# Fitting a helix against a SprT-like domain

How does a binder hold on to a surface that is part grease, part charge and part bare backbone? Nonpolar side chains favor burial, while polar groups need partners to replace the water they lose. That was the problem at this site on a SprT-like domain-containing protein from Gammaproteobacteria, and our starting point was a helical minibinder of 74 residues. Every structure and binding outcome here was computed, and none was measured.

The target: MSAATRSPSDDQIERVRAATARWIVAAREITGATPRRLPVPEVLFDLRGRSAGQAVYAKRSRRCHIRFNAGLLAAYPDDMLAVTVPHEVAHVVVYRLYGMRAKPHGAEWKALMAAFGVDAAACHNMTTTPARRLTQYRYTCGCAEPAWLTSIRHRRAKAGTRYQCRRCRQVLVADPGEDVSS

The starting binder: SVEEKIKELKAHIERLKASSGEEGKRAARALKKRLAYLNDVLENGDLTPEERRELERAIAIGHLVLDVYREENQ

Computed backbone of the complex, before any changes:
């Protein structure tokens, strides 16, 4: 899959970060929520496979982050900016306001997408990926961006398994201030 | 007339977002009453499918705004 092996430019990455922030600001304006209630989430580019984006929720800390697919960003930057970014931002907003009470693609999510002016049918090349609630754990290695490990990998890391950052090859260390658990 | 109903709902929403204290409480009650009326319009009104979708979306935003207000003022 050629899209899975491409790397996005720094400009493409920065545009996604800026768009994420802008959509959060728009959501604050729509709902009346404060920046404390709706902070800008961390944004990572470590998602692989066929999914364009994924909202990840930390149950205890109430933190959220978004994973974007780097290969798909490189291949389809306009679709990523126009559809995927507001799609994932809407999931983060609904979670921050309602927690687990709201359905992922329920009335609240749909209302936000409509208020954003985003038509779900506009970008056919991006796979429609259900927002998956995944518990992940924040790890660091010295790179500007953190790594996120699944529950399985996190348990193995606690038991002594060492995982390396794909970018710098240093061993990932659990973020001591982050308790992201299911 | 669905356009007018949505415009009026948006005005209630903006009033609540701009309000605090006793004015905020009055604006919240007004928005809640307006939402109840519009839900009745959804159930009993003679709406086209597009008018129904537009009104449903506007009502959902109204509920989001009311929910945010109530949580910040408890």
């Amino acid at each position: 899959m050629s899209a899975a092996t491409r790397s996005p430019s720094d400009d493409q990455i920065e545009r996604v970060r800026a768009a994420t922030a802008r959509w959060i600001v728009a959501a604050r304006e729509i709902t009346g929520a404060t920046p404390r209630r709706l902070p800008v989430p961390e944004v990572l580019f470590d998602l692989r496979g066929r999914s364009a984006g994924q909202a990840v929720y930390a149950k205890r800390s109430r933190r959220c982050h978004i994973r974007f697919n780097a290969g798909l960003l490189a291949a389809y930057p306009d679709d990523m900016l126009a559809v995927t970014v507001p799609h994932e931002v809407a999931h983060v907003v609904v979670y921050r306001l309602y927690g687990m009470r709201a359905k992922p693609h329920g009335a609240e999510w749909k209302a936000l997408m409509a208020a954003f002016g985003v038509d779900a049918a506009a970008c056919h090349n991006m796979t429609t990926t259900p927002a998956r609630r995944l518990t992940q754990y924040r790890y660091t290695c010295g790179c500007a961006e953190p790594a996120w490990l699944t529950s399985i990998r996190h348990r193995r890391a606690k038991a002594g398994t060492r995982y390396q950052c794909r970018r710098c090859r240093q061993v990932l260390v659990a973020d001591p201030g982050e308790d992201v658990s299911s | 007339s669905v356009e007018e109903k949505i415009k009026e709902l948006k005005a209630h929403i903006e009033r609540l977002k701009a309000s605090s204290g006793e004015e905020g409480k009055r604006a919240a009650r007004a928005l809640k009453k307006r939402l109840a009326y519009l839900n009745d319009v959804l159930e009993n009104g003679d709406l086209t499918p597009e008018e129904r979708r537009e009104l449903e979306r506007a009502i959902a935003i109204g509920h989001l705004v009311l929910d945010v207000y109530r949580e910040e003022n408890q």

Each mutant was compared with the parent sequence, meaning the best design up to that point. Mutations always refer to the binder, and they lay in its third helix unless noted.

## V68E

Binding was predicted for V68E, and the mutation hurt it badly. The valine had rested against target A33 and L97, whereas the mutant had no reliable placement on the target. Pushing a carboxylate into that nonpolar contact was probably too costly.

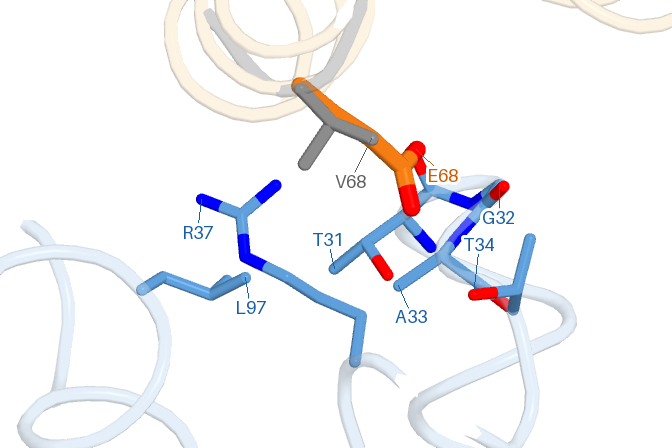
V68E, overlaid on the parent's pose near target A33 and L97, with the old side chain gray, the new one orange and target residues blue. Here and below, any dashes link polar atoms that lie close in one sampled model; some don't hold up in repeat predictions, and the text doesn't count them.

## V65L

V65L was likely a major setback for binding. Binder V65 had touched target T31, and with leucine the complex could not be modelled with confidence. Both side chains are hydrophobic, so I suspect the longer one lacked room.

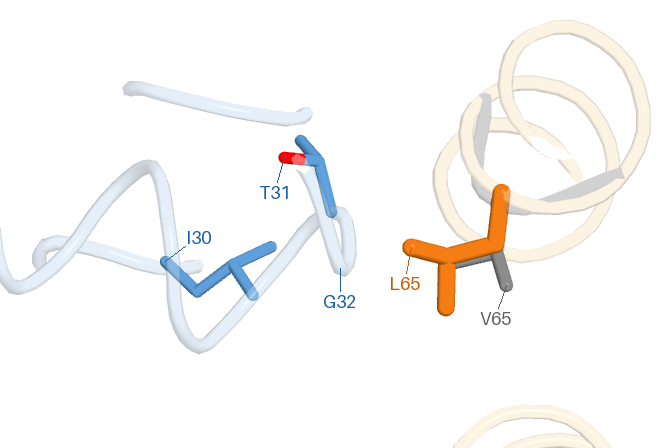
V65L, overlaid on the parent's pose beside target I30, T31 and G32.

## L64F/V68Q

In the L64F/V68Q mutant, predicted binding was far weaker than in the parent sequence. Binder L64 had nestled against target Y98, E108 and L112, and binder V68 against A33 and L97. No dependable pose emerged. The bulky ring, the polar amide or both could have been responsible.

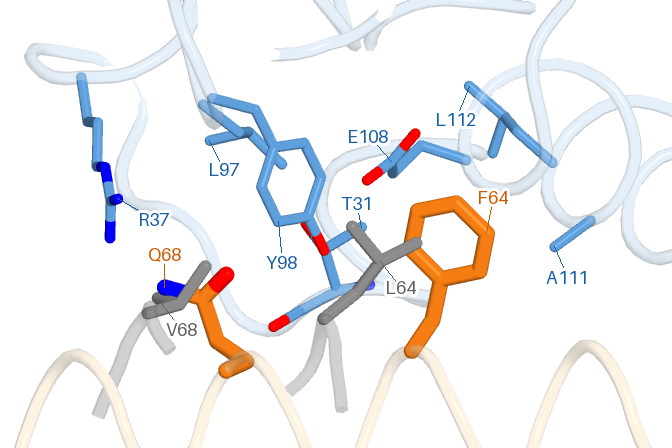
L64F/V68Q, with target residues including L97, Y98, E108 and L112.

## E72P

When we looked at E72P, it hurt predicted binding. The glutamate had only grazed target G32, A33, T34 and R37, yet the mutant's placement became uncertain. Proline lacks a backbone amide hydrogen and may have distorted the end of the helix.

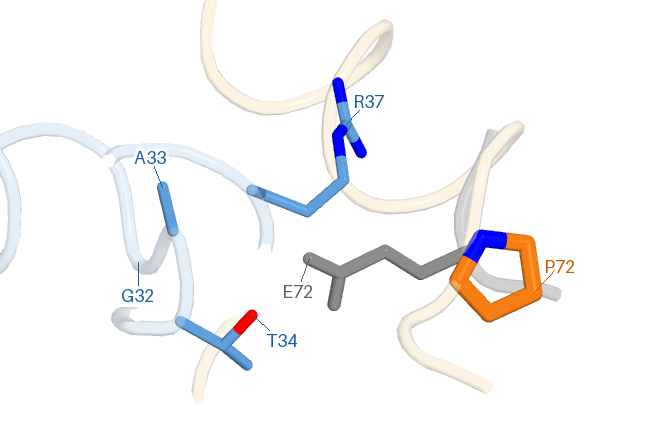
E72P beside target G32, A33, T34 and R37.

## H63R

H63R was a likely improvement, and it became the parent sequence. Histidine and arginine alike only brushed target Y98, so the contacts did not explain the gain.

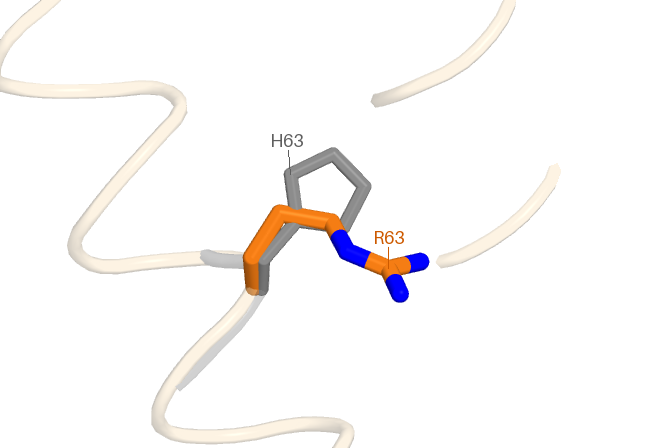
H63R, with no target residue near enough to be drawn.

## E71R

With E71R, the modelled hold on the target was weaker than the parent's. The glutamate had formed a salt bridge with target R37. Arginine instead brought positive charge close to target R37 and R101. It did hydrogen-bond to the target's L97 backbone, and binder E72 gained a hydrogen bond to target T34, but repulsion apparently outweighed both.

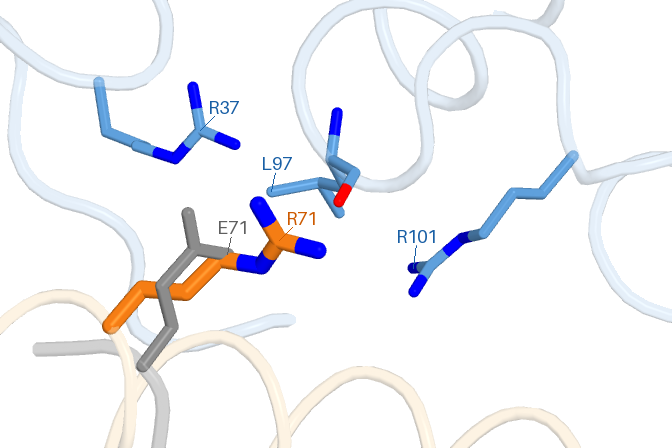
E71R among target R37, L97 and R101.

## R57N/E71D

The R57N/E71D pair helped predicted binding greatly and was carried forward. Binder R57 had touched target A114, and asparagine touched A111 as well. Binder D71 kept the salt bridge to target R37, while binder I61 newly reached target L112. Shorter side chains may have let the helix sit more snugly, though neither mutation was tested alone.

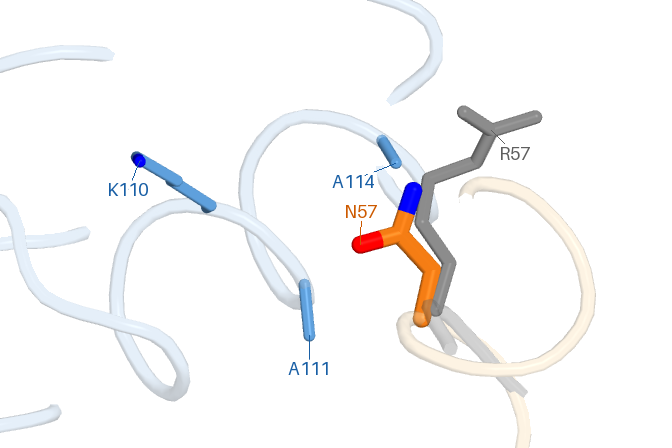
R57N near target K110, A111 and A114.

## E56G/A60F

E56G/A60F was likely a severe setback. Binder position 56 made no lasting target contact before or after. Binder A60 had skimmed target A107 and A111, phenylalanine leaned on A107, and binder I61 gained target A115. Those contacts did not account for the loss. Glycine may have destabilized the helix, or the ring may have fitted awkwardly.

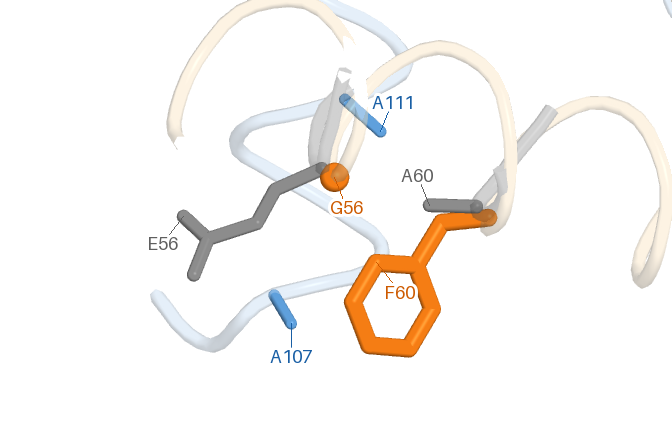
E56G/A60F, with target A107 and A111.

## E72Q

In the E72Q mutant, binding was computed to be stronger, giving us a new parent sequence. Where glutamate had hardly engaged the target, glutamine hydrogen-bonded to the backbone of G32 and T34 and lay against A33. An amide can donate hydrogen bonds as well as accept them, which plausibly suited this loop better than a carboxylate did.

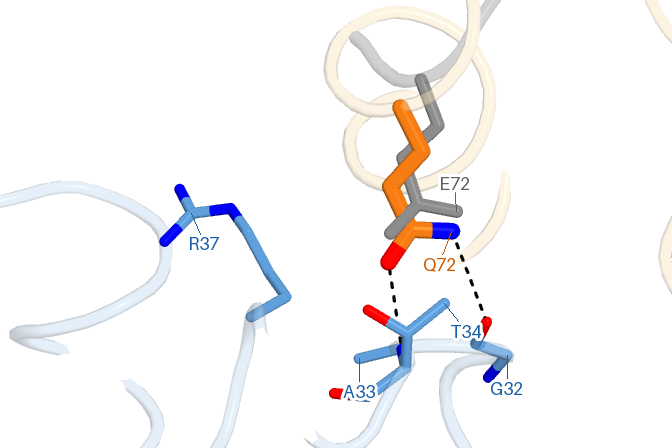
E72Q against target G32, A33, T34 and R37.

## R63K/V68A

R63K/V68A hurt predicted binding badly. Lysine made fuller contact with target Y98 than arginine had, and alanine still touched target A33 and L97. Binder D67 traded its hydrogen bond to target Y98 for a salt bridge with R101. Binder Q72 lost its bond to the target's G32 backbone but gained another with T34. Alanine may have underfilled the valine's space, though the lysine could also have contributed.

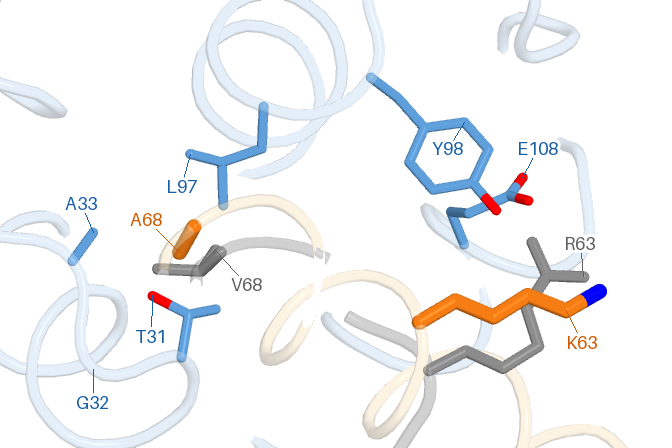
R63K/V68A, with target residues including A33, L97 and Y98.

## K17H/N57Y

K17H/N57Y was likely a step backward. Binder K17, in the first helix, had hydrogen-bonded to the target's E29 backbone and touched G32. Histidine bonded to the backbone of both E29 and I30, without the G32 contact. Tyrosine spread across target K110, A111 and A114, where asparagine in this parent had touched A111. The added contacts left the decline unexplained.

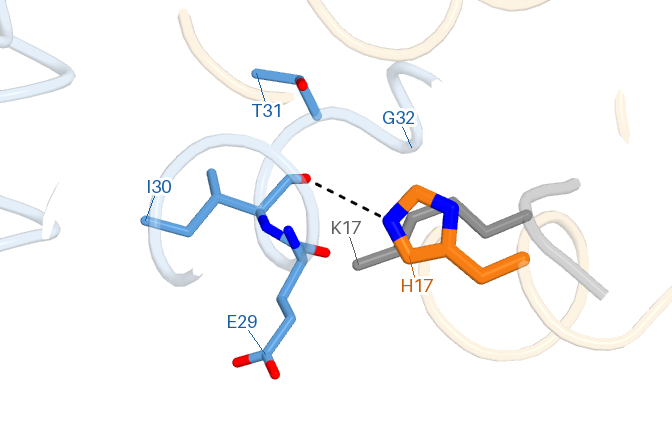
K17H beside target E29, I30, T31 and G32.

## A36D

In the A36D mutant, predicted binding was about as strong as before, and the parent sequence stayed. Neither side chain at this position in the binder's second helix kept contact with the target, which was probably why the charge mattered little.

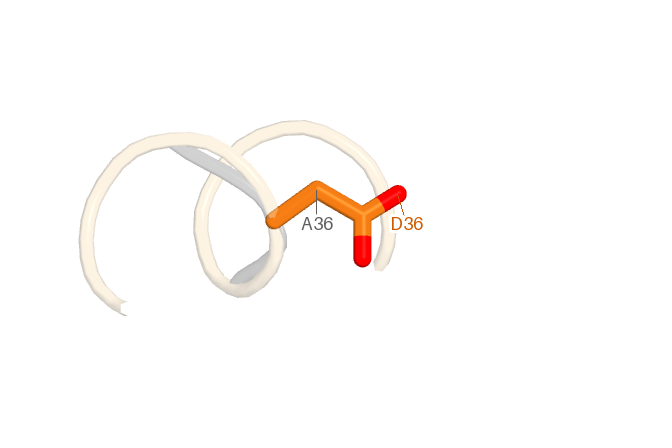
A36D, with no target residue within drawing range.

## A60E

A60E neither helped nor hurt predicted binding appreciably, and it was not kept. Glutamate turned alanine's glancing contact into packing against target A107, E108 and A111, but it also set its negative charge near that of E108. The two effects may have cancelled.

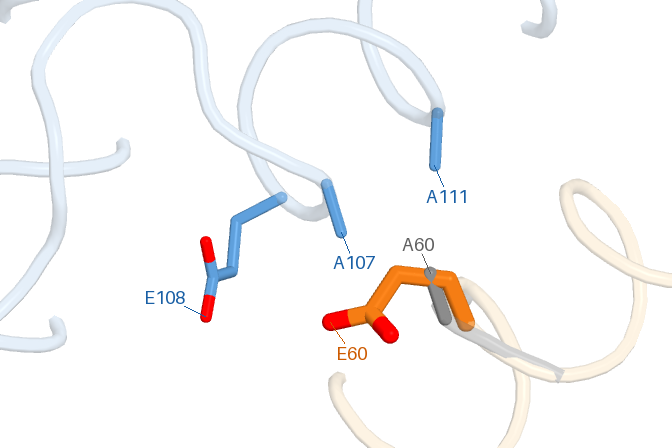
A60E near target A107, E108 and A111.

## K17T

K17T was likely a large setback. Threonine lost lysine's hydrogen bond to the target's E29 backbone and scarcely reached G32. It was presumably too short to span the gap from the binder's first helix.

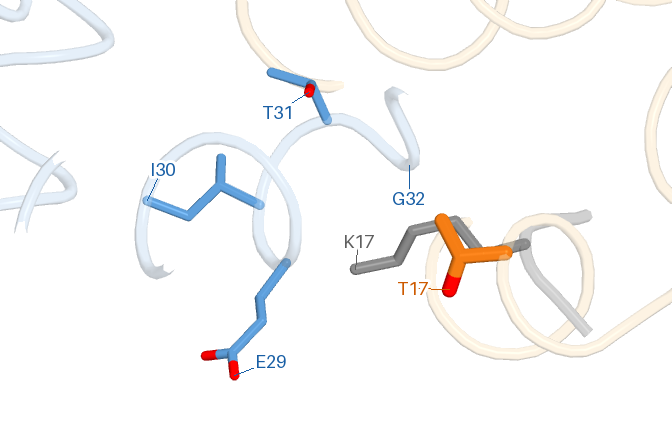
K17T opposite target E29, I30, T31 and G32.

## L64I/D67L

In the L64I/D67L mutant, the modelled grip was stronger, and it became the parent sequence. Isoleucine kept leucine's contacts with target Y98 and E108 but exchanged L112 for T31. At binder position 67, leucine gave up aspartate's hydrogen bond to target Y98 and lay against both L97 and Y98. Binder Q72 also gained a hydrogen bond to target T34. Broader nonpolar coverage may have repaid the lost bond, but the credit belonged to the pair.

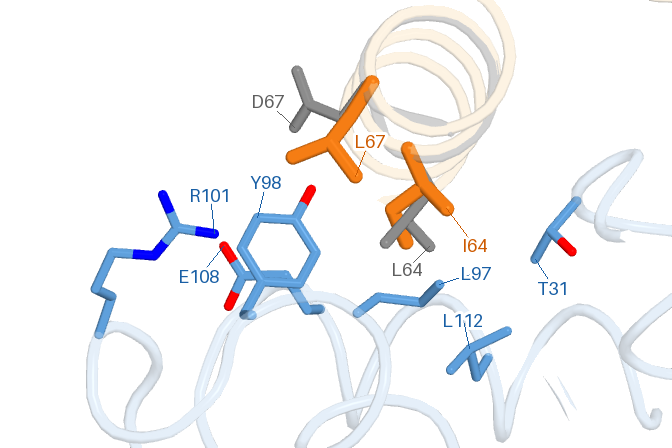
L64I/D67L, with target residues including T31, L97, Y98 and L112.

## V65A/Q72V

Finally, V65A/Q72V hurt predicted binding severely. Binder V65 had sat against target T31, and binder Q72 had hydrogen-bonded to target G32 and T34. The mutant yielded no trustworthy pose. Alanine offers less packing surface and valine's side chain cannot hydrogen-bond, so either could have loosened the hold.

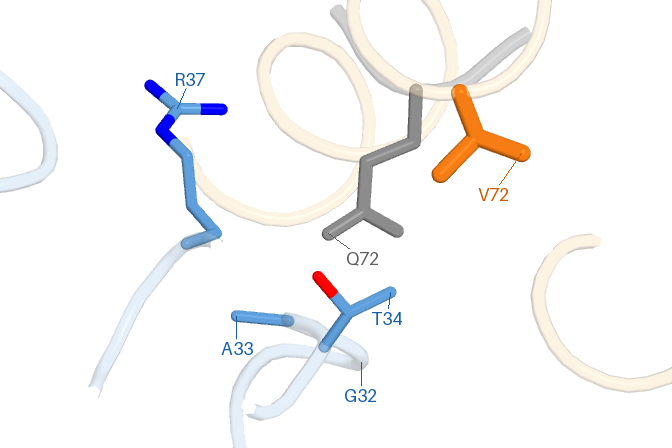
Q72V beside target G32, A33, T34 and R37.

## What the predictions favored

The best design carried R57N, H63R, L64I, D67L, E71D and E72Q. It had a confidently modelled interface and was predicted to bind far better than the starting binder.

Its sequence: SVEEKIKELKAHIERLKASSGEEGKRAARALKKRLAYLNDVLENGDLTPEERRELENAIAIGRIVLLVYRDQNQ

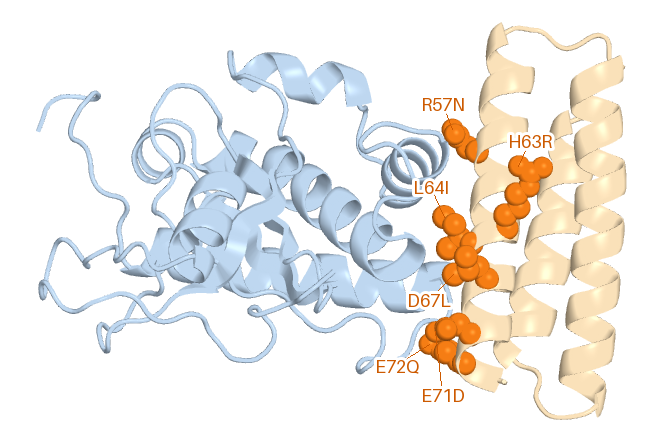
The final complex, with the target pale blue, the binder pale orange and the side chains changed from the start as orange spheres.

The predictions favored an aliphatic stripe along the binder's third helix. Binder I61 covered target I30, A111 and L112, while I64, V65, L67 and V68 together covered target T31, A33, L97 and Y98. Fit seemed especially strict at binder positions 65 and 68, where every mutant that replaced a valine did far worse, although only V65L and V68E were tried alone.

Around that stripe, the models preferred specific polar partners: a long lysine at binder position 17 for the target's E29 backbone, an acid at 71 for target R37, and glutamine at 72 for the target loop from G32 to T34. Asparagine at binder position 57 was favored together with aspartate at 71, and arginine at 63 helped for no evident reason.

The predictions argued against extra length at binder position 65, a carboxylate at 68, positive charge at 71, proline at 72 and a short side chain at 17. Extra contacts alone were a poor guide to what this target wanted.